# Reading an Interface on an Ester Cyclase, One Mutant at a Time

The surface covered by the binder is a shallow patch where a helix meets neighbouring loops. It is chemically mixed: acidic side chains, an exposed arginine, two aromatic rings, and small residues that leave room for a partner to come close. The target is a bacterial ester cyclase, possibly one domain of a longer protein. The binder is a minibinder of 69 residues that meets the patch mainly with its helices 2 and 3. All structures and outcomes below are computed predictions; nothing here was measured in an assay.

Target sequence: MNIDLSEIYRGYIACLNQQDWPNLGSFVHDEVHYNGTRIGLSGYREMLVGDFSAIPDLRFEILQLVCEPPCVASRLHFDCTPKDLLFGLPVKGRRVQFSENVFYEFLDGRIRNVWSIIDKAAIAAQL

Starting binder sequence: QRSFAELRAAMSPEARRAFASALRALAEGDKGKAEDYFGYIRVKFRRQGFNDEEIDRILYLLYKYFRSQ

Backbone model:
Amino acid sequence: MNIDLSEIYRGYIACLNQQDWPNLGSFVHDEVHYNGTRIGLSGYREMLVGDFSAIPDLRFEILQLVCEPPCVASRLHFDCTPKDLLFGLPVKGRRVQFSENVFYEFLDGRIRNVWSIIDKAAIAAQL
Amino acid sequence: QRSFAELRAAMSPEARRAFASALRALAEGDKGKAEDYFGYIRVKFRRQGFNDEEIDRILYLLYKYFRSQ
């Protein structure tokens, strides 16, 4: 096994933080599924673009990373200031901190499946 | 349970553009791309806290919107 998924995943997170959307397809499969729903690469890109629009200071920080090919599990940390709603919660310009736990399944070095849980309770407790 | 007015308000310009893209994909015979756009819309609203029944109603309202164009 010559593919280092941890290196690829850190490259993916750097791609997100740089908002390098033309290169997203180097990391995300054309037929990617999000929480069991096929949205494709274009849908995945639109989701991320929307996230950065709603949260101008959004940055993905990896706190923990576990790799067991073809899978990666990541605990992500956010410290950001959403303009209005965040996952249906009325944050309205408050600075909030929260985590996301994500499992990824890779196919040919690109993310094919994403299973994400956001700690909405932590967000709600800060409001 | 969301009111009809709240569901209509969910039809943002972004949601309308994605729905139009799905309709164009269907018209071109590209069922895979249409599925991607419909999936994106569903994920978008799930992340905003809508349940699947509410999302089905939003999709119906979007359909009616484009039929009235």

On the target, D30 to G40 form a loop along one edge, S42 to A54 supply the central helical face, and L85 to G88 form a second loop. In the starting model, binder D36 paired with target R38, Y40 lay over G43, E46 and M47, and R47 reached Y34, M47, F87 and D51. Binder E14 sat near target E46, a like charge.

## 1. K33L

K33, on binder helix 3, made no steady contact with the target. The swap replaced its charged chain with a greasy one.

The mutant ranked better than the starting design and became the current lead, carrying L33 forward. L33 only grazed target S42, too slight a contact to explain the gain.

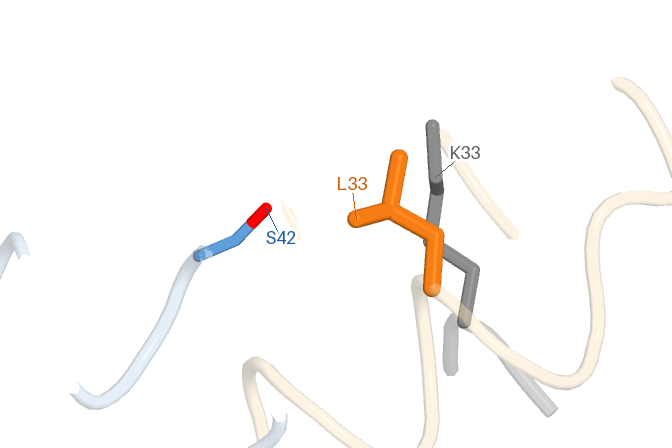
Close-up of K33L near target S42, with the old side chain in gray, the new one in orange and the target's residues in blue. Here and below, any dashes link polar atoms that lie close in one sampled model; the description keeps to bonds found in a majority of the models.

## 2. S21L, G32K, D36N and G39A

S21, on helix 2, had no steady contact. On helix 3, G32 lightly touched target R38, D36 formed a salt bridge with R38 and lay against I39 and G40, and G39 brushed T37, R38 and I39.

By the model, this mutant was more likely to bind than the current lead, and all four swaps were carried forward. L21 now rested on target E46, K32 paired with D30 and E31, N36 hydrogen-bonded to R38 and S42, and A39 touched I39. Binder E14 also gained contacts with G50 and S53. The new charge pairing at K32 is a likely contributor, but the four swaps cannot be separated.

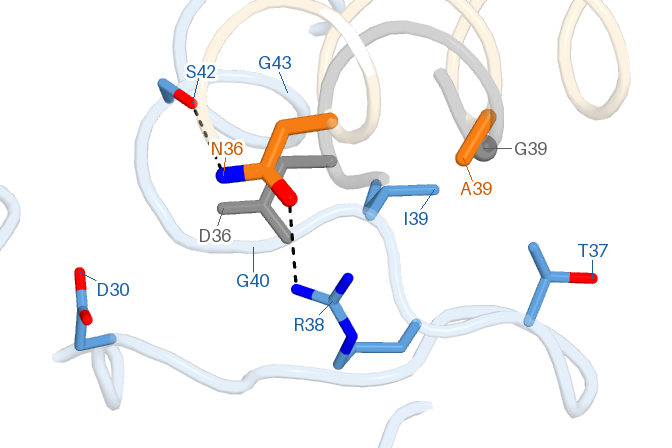
Close-up of D36N and G39A, with target residues D30, T37, R38, I39, G40, S42 and G43.

## 3. E14N, L33R, R46Q and R47T

In the current lead, E14 lay against target G50, S53 and A54 and hydrogen-bonded to S53. L33 grazed S42, R46 hydrogen-bonded to T37, and R47 covered Y34 and F87.

The mutant ranked far worse, so the current lead stayed. The model gave no trustworthy placement, leaving the new contacts unknown. Threonine is shorter than arginine and uncharged, so R47T may have weakened the hold on Y34 and F87, though the set does not isolate it.

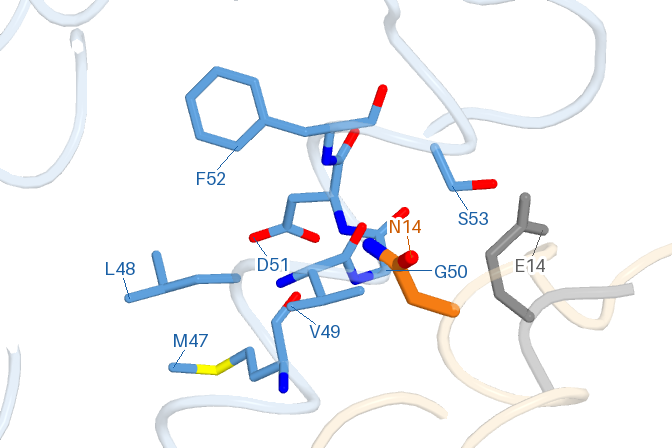
Close-up of E14N, laid onto the earlier design's pose, with target residues M47, L48, V49, G50, D51, F52 and S53.

## 4. E14Y, Y40L, R47W and Q48Y

E14 and R47 held the contacts just described. Y40, mid-helix 3, covered target I39, G43, E46 and M47, while its neighbour Q48 touched F87.

This combination was predicted to be strongly harmful, and the current lead was kept. The binder settled in a shifted position. Y14 kept only G50, and L40 kept E46 and M47. W47 still met Y34 and F87, with its backbone hydrogen-bonded to K120, and Y48 spread over L85, F87 and G88. Those added contacts do not explain the poor rank.

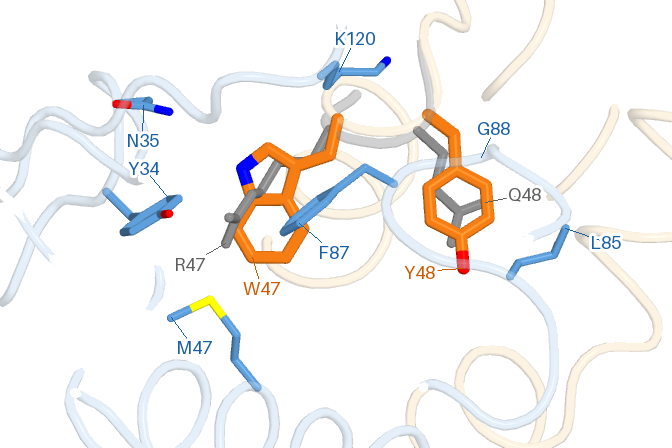
Close-up of R47W and Q48Y, with target residues Y34, N35, M47, L85, F87, G88 and K120.

## 5. A9M, N36K, R47L and Q48E

A9, on helix 1, lightly touched target L85. N36 hydrogen-bonded to R38 and S42 and lay on I39; R47 covered Y34 and F87, and Q48 met F87.

By the model, the mutant was far less likely to bind than the current lead, which remained in place. No reliable arrangement emerged to show what the new side chains touched. N36K would bring a positive charge towards target R38, a plausible source of repulsion within this unresolved set.

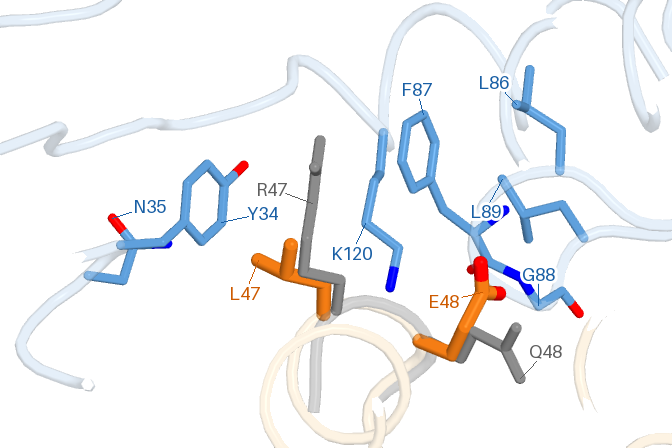
Close-up of R47L and Q48E, laid onto the earlier design's pose, with target residues Y34, N35, L86, F87, G88, L89 and K120.

## 6. E14A, R17Q, E35R and Q48L

E14 held G50, S53 and A54. R17, one turn along helix 2, formed a salt bridge with target E46; E35 on helix 3 did the same with R38, and Q48 touched F87.

Far worse was the ranking here, and none of the swaps was kept. A14 and Q17 had no steady contact, while L48 moved to L85. R35 lay against target R38, and binder V43 gained I39. Like charges at R35 and R38 probably contributed, but the other losses came with them.

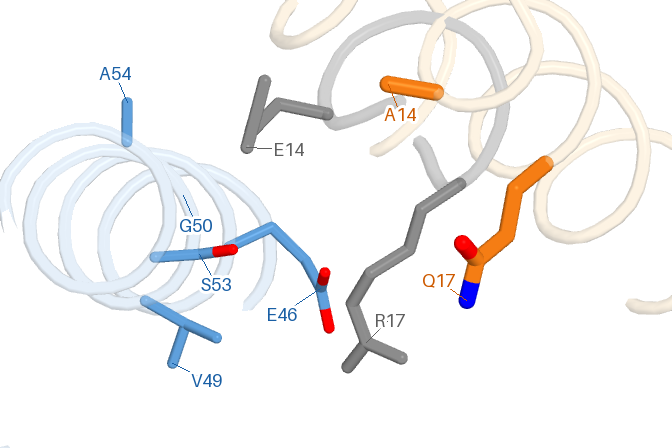
Close-up of E14A and R17Q, with target residues E46, V49, G50, S53 and A54.

## 7. A18V, K32S, N36D and R47H

A18 on helix 2 grazed target E46. K32 paired with D30 and E31, N36 hydrogen-bonded to R38 and S42, and R47 lay over Y34 and F87.

The set was predicted to be severely harmful relative to the current lead, which did not change. D36 regained a salt bridge with R38, and H47 kept both rings and added a hydrogen bond to Y34. V18 still grazed E46, but S32 only skimmed R38, and E14 lost its packing against G50, S53 and A54. Uncharged serine could not replace the K32 salt bridges, a possible part of the cost.

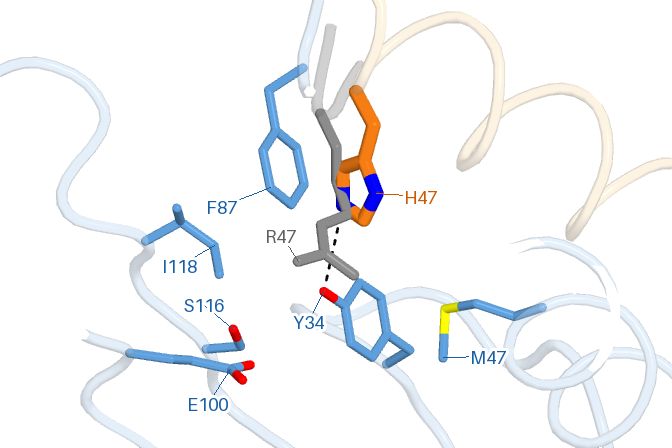
Close-up of R47H, with target residues Y34, M47, F87, E100, S116 and I118.

## 8. R17K, E35G, R47Q and Q48N

R17 and E35 formed salt bridges with target E46 and R38, respectively. R47 covered Y34 and F87, and Q48 also met F87.

Against the current lead, this mutant ranked far worse and was set aside. Its placement was too uncertain to read contacts from. R47Q removes a positive charge, which may have mattered, but three other swaps accompanied it.

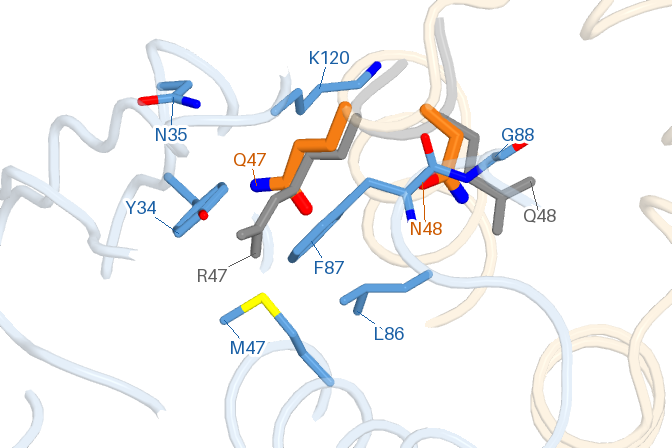
Close-up of R47Q and Q48N, laid onto the earlier design's pose, with target residues Y34, N35, M47, L86, F87, G88 and K120.

## 9. E14N, L21F, K32R and Y40F

E14 held G50, S53 and A54, L21 rested on target E46, K32 paired with D30 and E31, and Y40 covered I39, G43, E46 and M47.

The mutant was less likely to bind, by the model, and the current lead held. F21 and F40 preserved their predecessors' contacts. N14 kept G50 and hydrogen-bonded to the backbone of E46, but lost S53. R32 kept E31 while lying against R38, where like charges may have counted against it. Elsewhere, R17, N36 and Q48 each lost a contact.

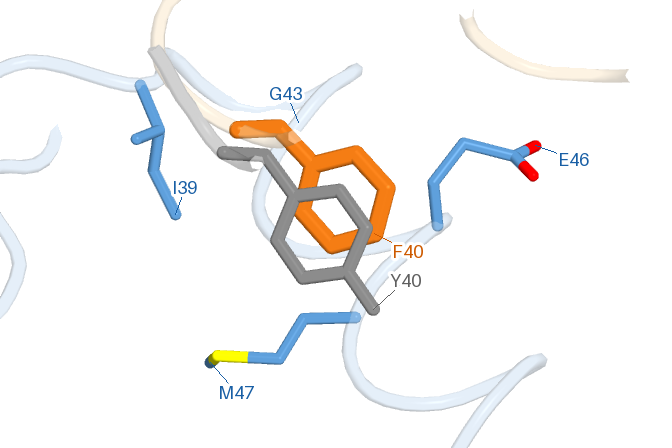
Close-up of Y40F, with target residues I39, G43, E46 and M47.

## 10. E35D

This single swap shortened E35, whose acidic group formed a salt bridge with target R38.

It was predicted to be harmless: the mutant ranked about level with the current lead, which was retained. D35 made no steady contact, probably because its chain is shorter. That salt bridge therefore seems to carry little weight in the prediction.

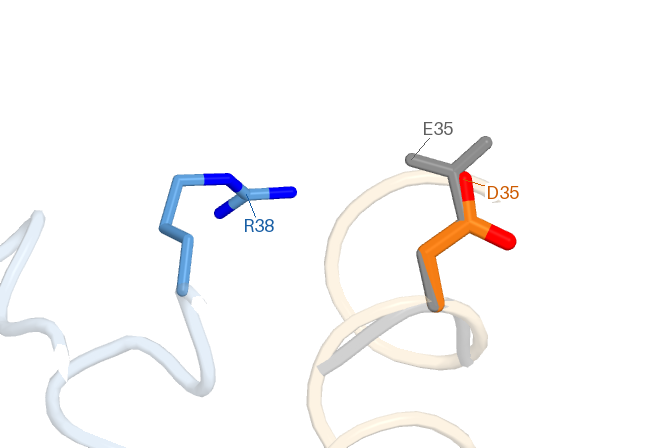
Close-up of E35D, with target residue R38.

## 11. L21E

L21, on helix 2, lay against target E46. The swap put an acid in its place.

The lone change was enough to rank the mutant far worse, and L21 stayed in the current lead. E21 had no steady contact, and E14 lost its packing against G50, S53 and A54, although V43 gained I39. Repulsion between E21 and target E46, both negative, is the likely reason.

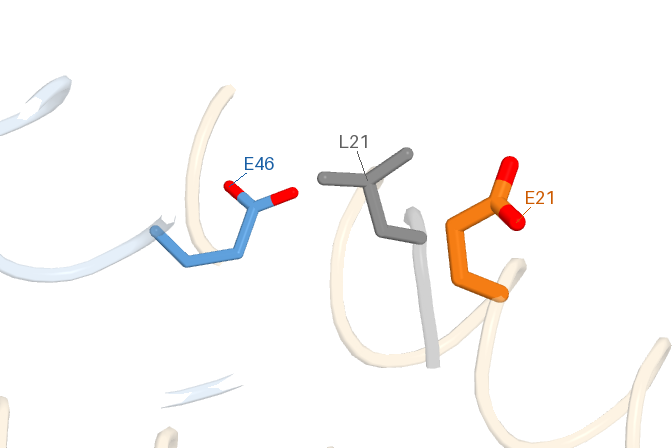
Close-up of L21E, with target residue E46.

## 12. A18G, E35D, L61F and Y65W

A18 grazed target E46 and E35 paired with R38. L61 and Y65, on helix 4, had no steady target contact.

This mutant ranked worse than the current lead, and its swaps were dropped. None of the four new residues made steady contact. E14 lost A54, R17 lost its packing on E46, and Q48 lost F87, while V43 gained I39. E35D alone had been harmless, so suspicion falls on the other swaps or their combination; the contacts do not say which.

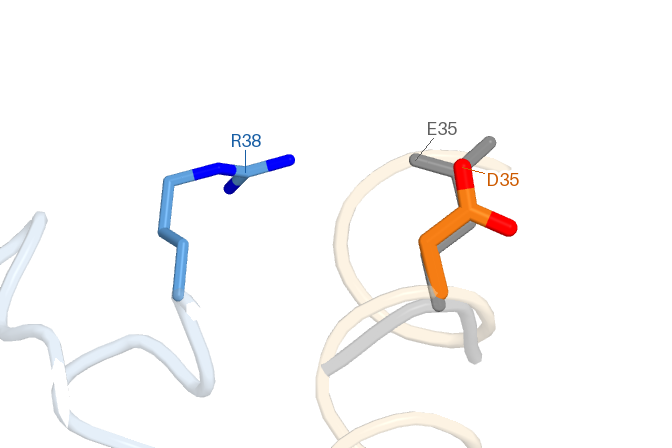
Close-up of E35D in this four-swap mutant, with target residue R38.

## 13. E14L

E14 packed against target G50, S53 and A54 and hydrogen-bonded to S53. Leucine is similar in size but greasy and uncharged.

By itself, the swap was predicted to be highly harmful, and E14 was retained. L14 still met G50 and S53, but the hydrogen bond was gone and the binder shifted, costing contacts at R17, K32 and N36. The likely reason is that leucine's side chain cannot hydrogen-bond to S53.

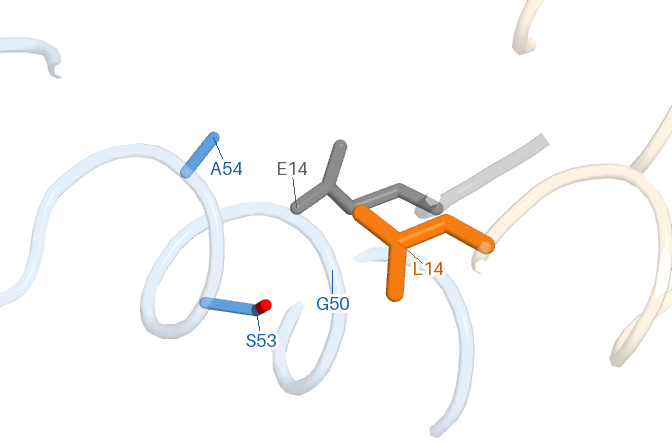
Close-up of E14L, with target residues G50, S53 and A54.

## 14. A9E, K32R, N36F and V43E

A9 grazed target L85, K32 paired with D30 and E31, and N36 held R38, S42 and I39. V43, on helix 3, lay against Y34 and T37.

The mutant ranked far worse, leaving the current lead untouched. Its modelled position could not be trusted, so no new contacts can be described. V43E puts a charge where a greasy side chain had fitted, one plausible problem among four changes.

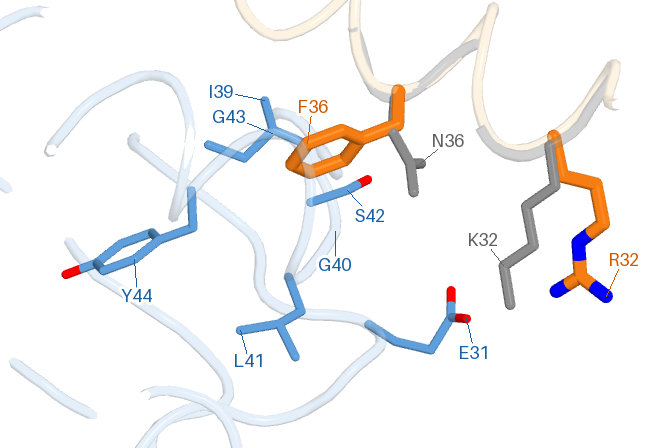
Close-up of N36F and K32R, laid onto the earlier design's pose, with target residues E31, I39, G40, L41, S42, G43 and Y44.

## 15. K32E

K32 formed salt bridges with target D30 and E31. This swap reversed its charge.

The result was level with the current lead: predicted harmless, but no reason to replace it. E32 sat near E31, a like charge, yet formed a salt bridge with R38. One favourable pairing probably offset the loss of the other.

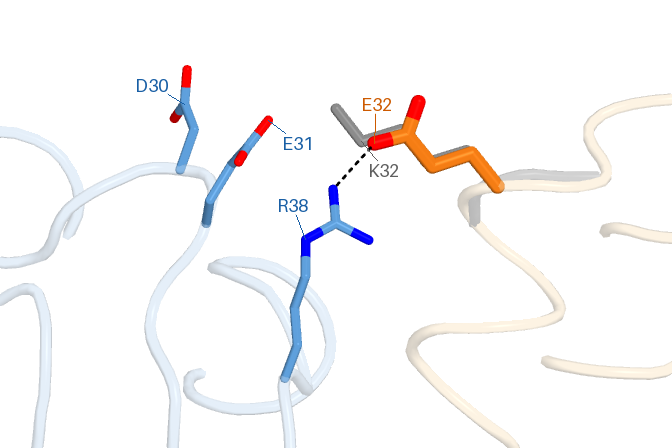
Close-up of K32E, with target residues D30, E31 and R38.

## 16. R47W

R47, near the end of helix 3, lay across target Y34 and F87. Here tryptophan replaced it with no other change.

The mutant was far less likely to bind, by the model, and R47 stayed. The binder shifted, W47 had no steady contact, and K32 lost D30. Tryptophan is bulky and lacks arginine's charge, which probably makes it a poor substitute here.

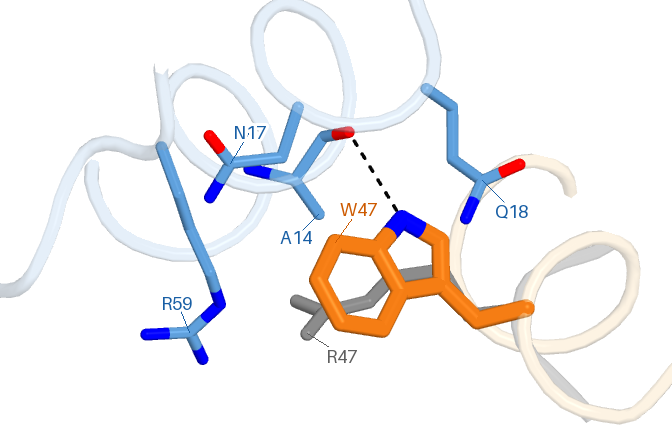
Close-up of R47W, with the old binder laid onto the new pose and target residues A14, N17, Q18 and R59.

## 17. A9S, N36Y, Y37I and Y40W

A9 grazed target L85, N36 held R38, S42 and I39, and Y40 covered I39, G43, E46 and M47. Y37, also on helix 3, lay against S42 and E46.

The combination ranked far worse than the current lead and was not adopted. Y36 hydrogen-bonded to E31 and covered R38, I39 and G40, while W40 kept all but I39. S9 and I37 had no steady contact, and E14 lost G50 and S53. Isoleucine lacks tyrosine's ring and hydroxyl, which may explain the loss at position 37, if not the whole result.

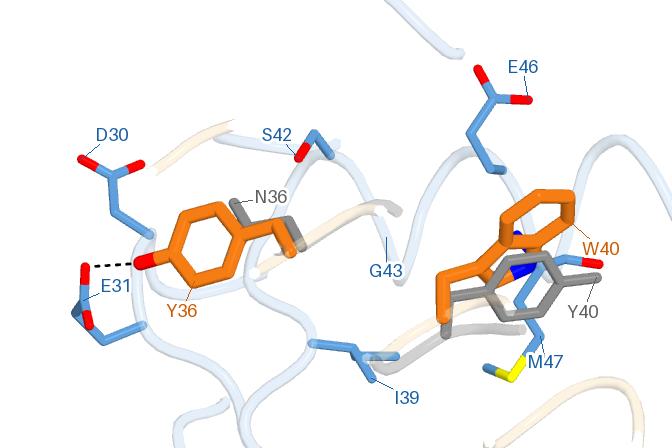
Close-up of N36Y and Y40W, with target residues D30, E31, I39, S42, G43, E46 and M47.

## 18. R17N, K32L, N36Y and Q48T

R17 paired with target E46, K32 with D30 and E31; N36 held R38, S42 and I39, and Q48 touched F87.

Predicted to be strongly harmful, this mutant also left the current lead in place. No dependable structure shows its contacts. R17N and K32L remove two positive charges that had faced acidic target residues, a plausible but unseparated cause.

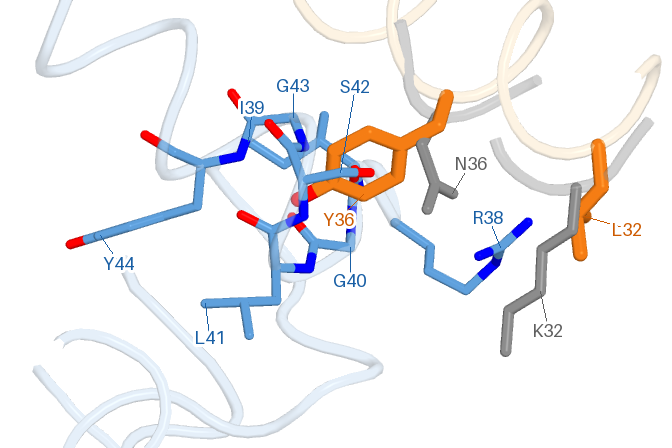
Close-up of N36Y and K32L, laid onto the earlier design's pose, with target residues R38, I39, G40, L41, S42, G43 and Y44.

## The best design

The best-ranked design was the mutant from trial 2, which joined S21L, G32K, D36N and G39A to the earlier K33L. It ranked better than the starting design, with a confidently predicted interface.

Final binder sequence: QRSFAELRAAMSPEARRAFALALRALAEGDKKLAENYFAYIRVKFRRQGFNDEEIDRILYLLYKYFRSQ

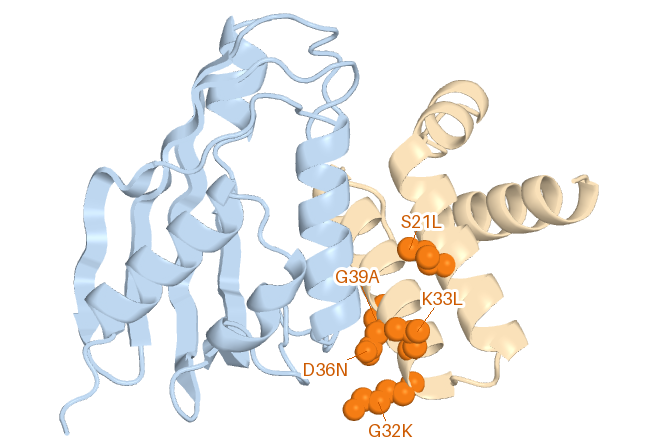
The whole final complex, with the target in pale blue, the binder in pale orange and the side chains that differ from the start as orange spheres.

## What this target wants from a binder

The clearest lessons come from single swaps. At position 14, the predictions favor glutamate, which fits beside G50, S53 and A54 and hydrogen-bonds to S53; leucine was strongly disfavored. At 21, they favor a greasy side chain beside target E46 and warn against an acid. At 47, they favor arginine over Y34 and F87. Tryptophan failed there alone, and every other replacement tried came in a set that ranked far worse.

Charge at position 32 is more forgiving. Lysine can answer D30 and E31, and glutamate can answer R38, with about the same predicted result. At 35, shortening glutamate to aspartate was harmless, but arginine, which faces R38 with a like charge, appeared only in a harmful set. Leucine at 33 was favored over lysine, for reasons the contacts leave open.

Other advice needs more caution because the swaps came together. The safest course is to keep R17 opposite E46, N36 near R38 and S42, Y37 beside S42 and E46, Y40 over the central helix, V43 against Y34 and T37, and Q48 on F87. No replacement at these positions appeared in a mutant that outranked the lead, but none was tested alone.

Above all, the predictions favor matching charge and polarity to each neighbour over simply adding bulk. Larger aromatic side chains sometimes gained contacts here without improving the predicted binding.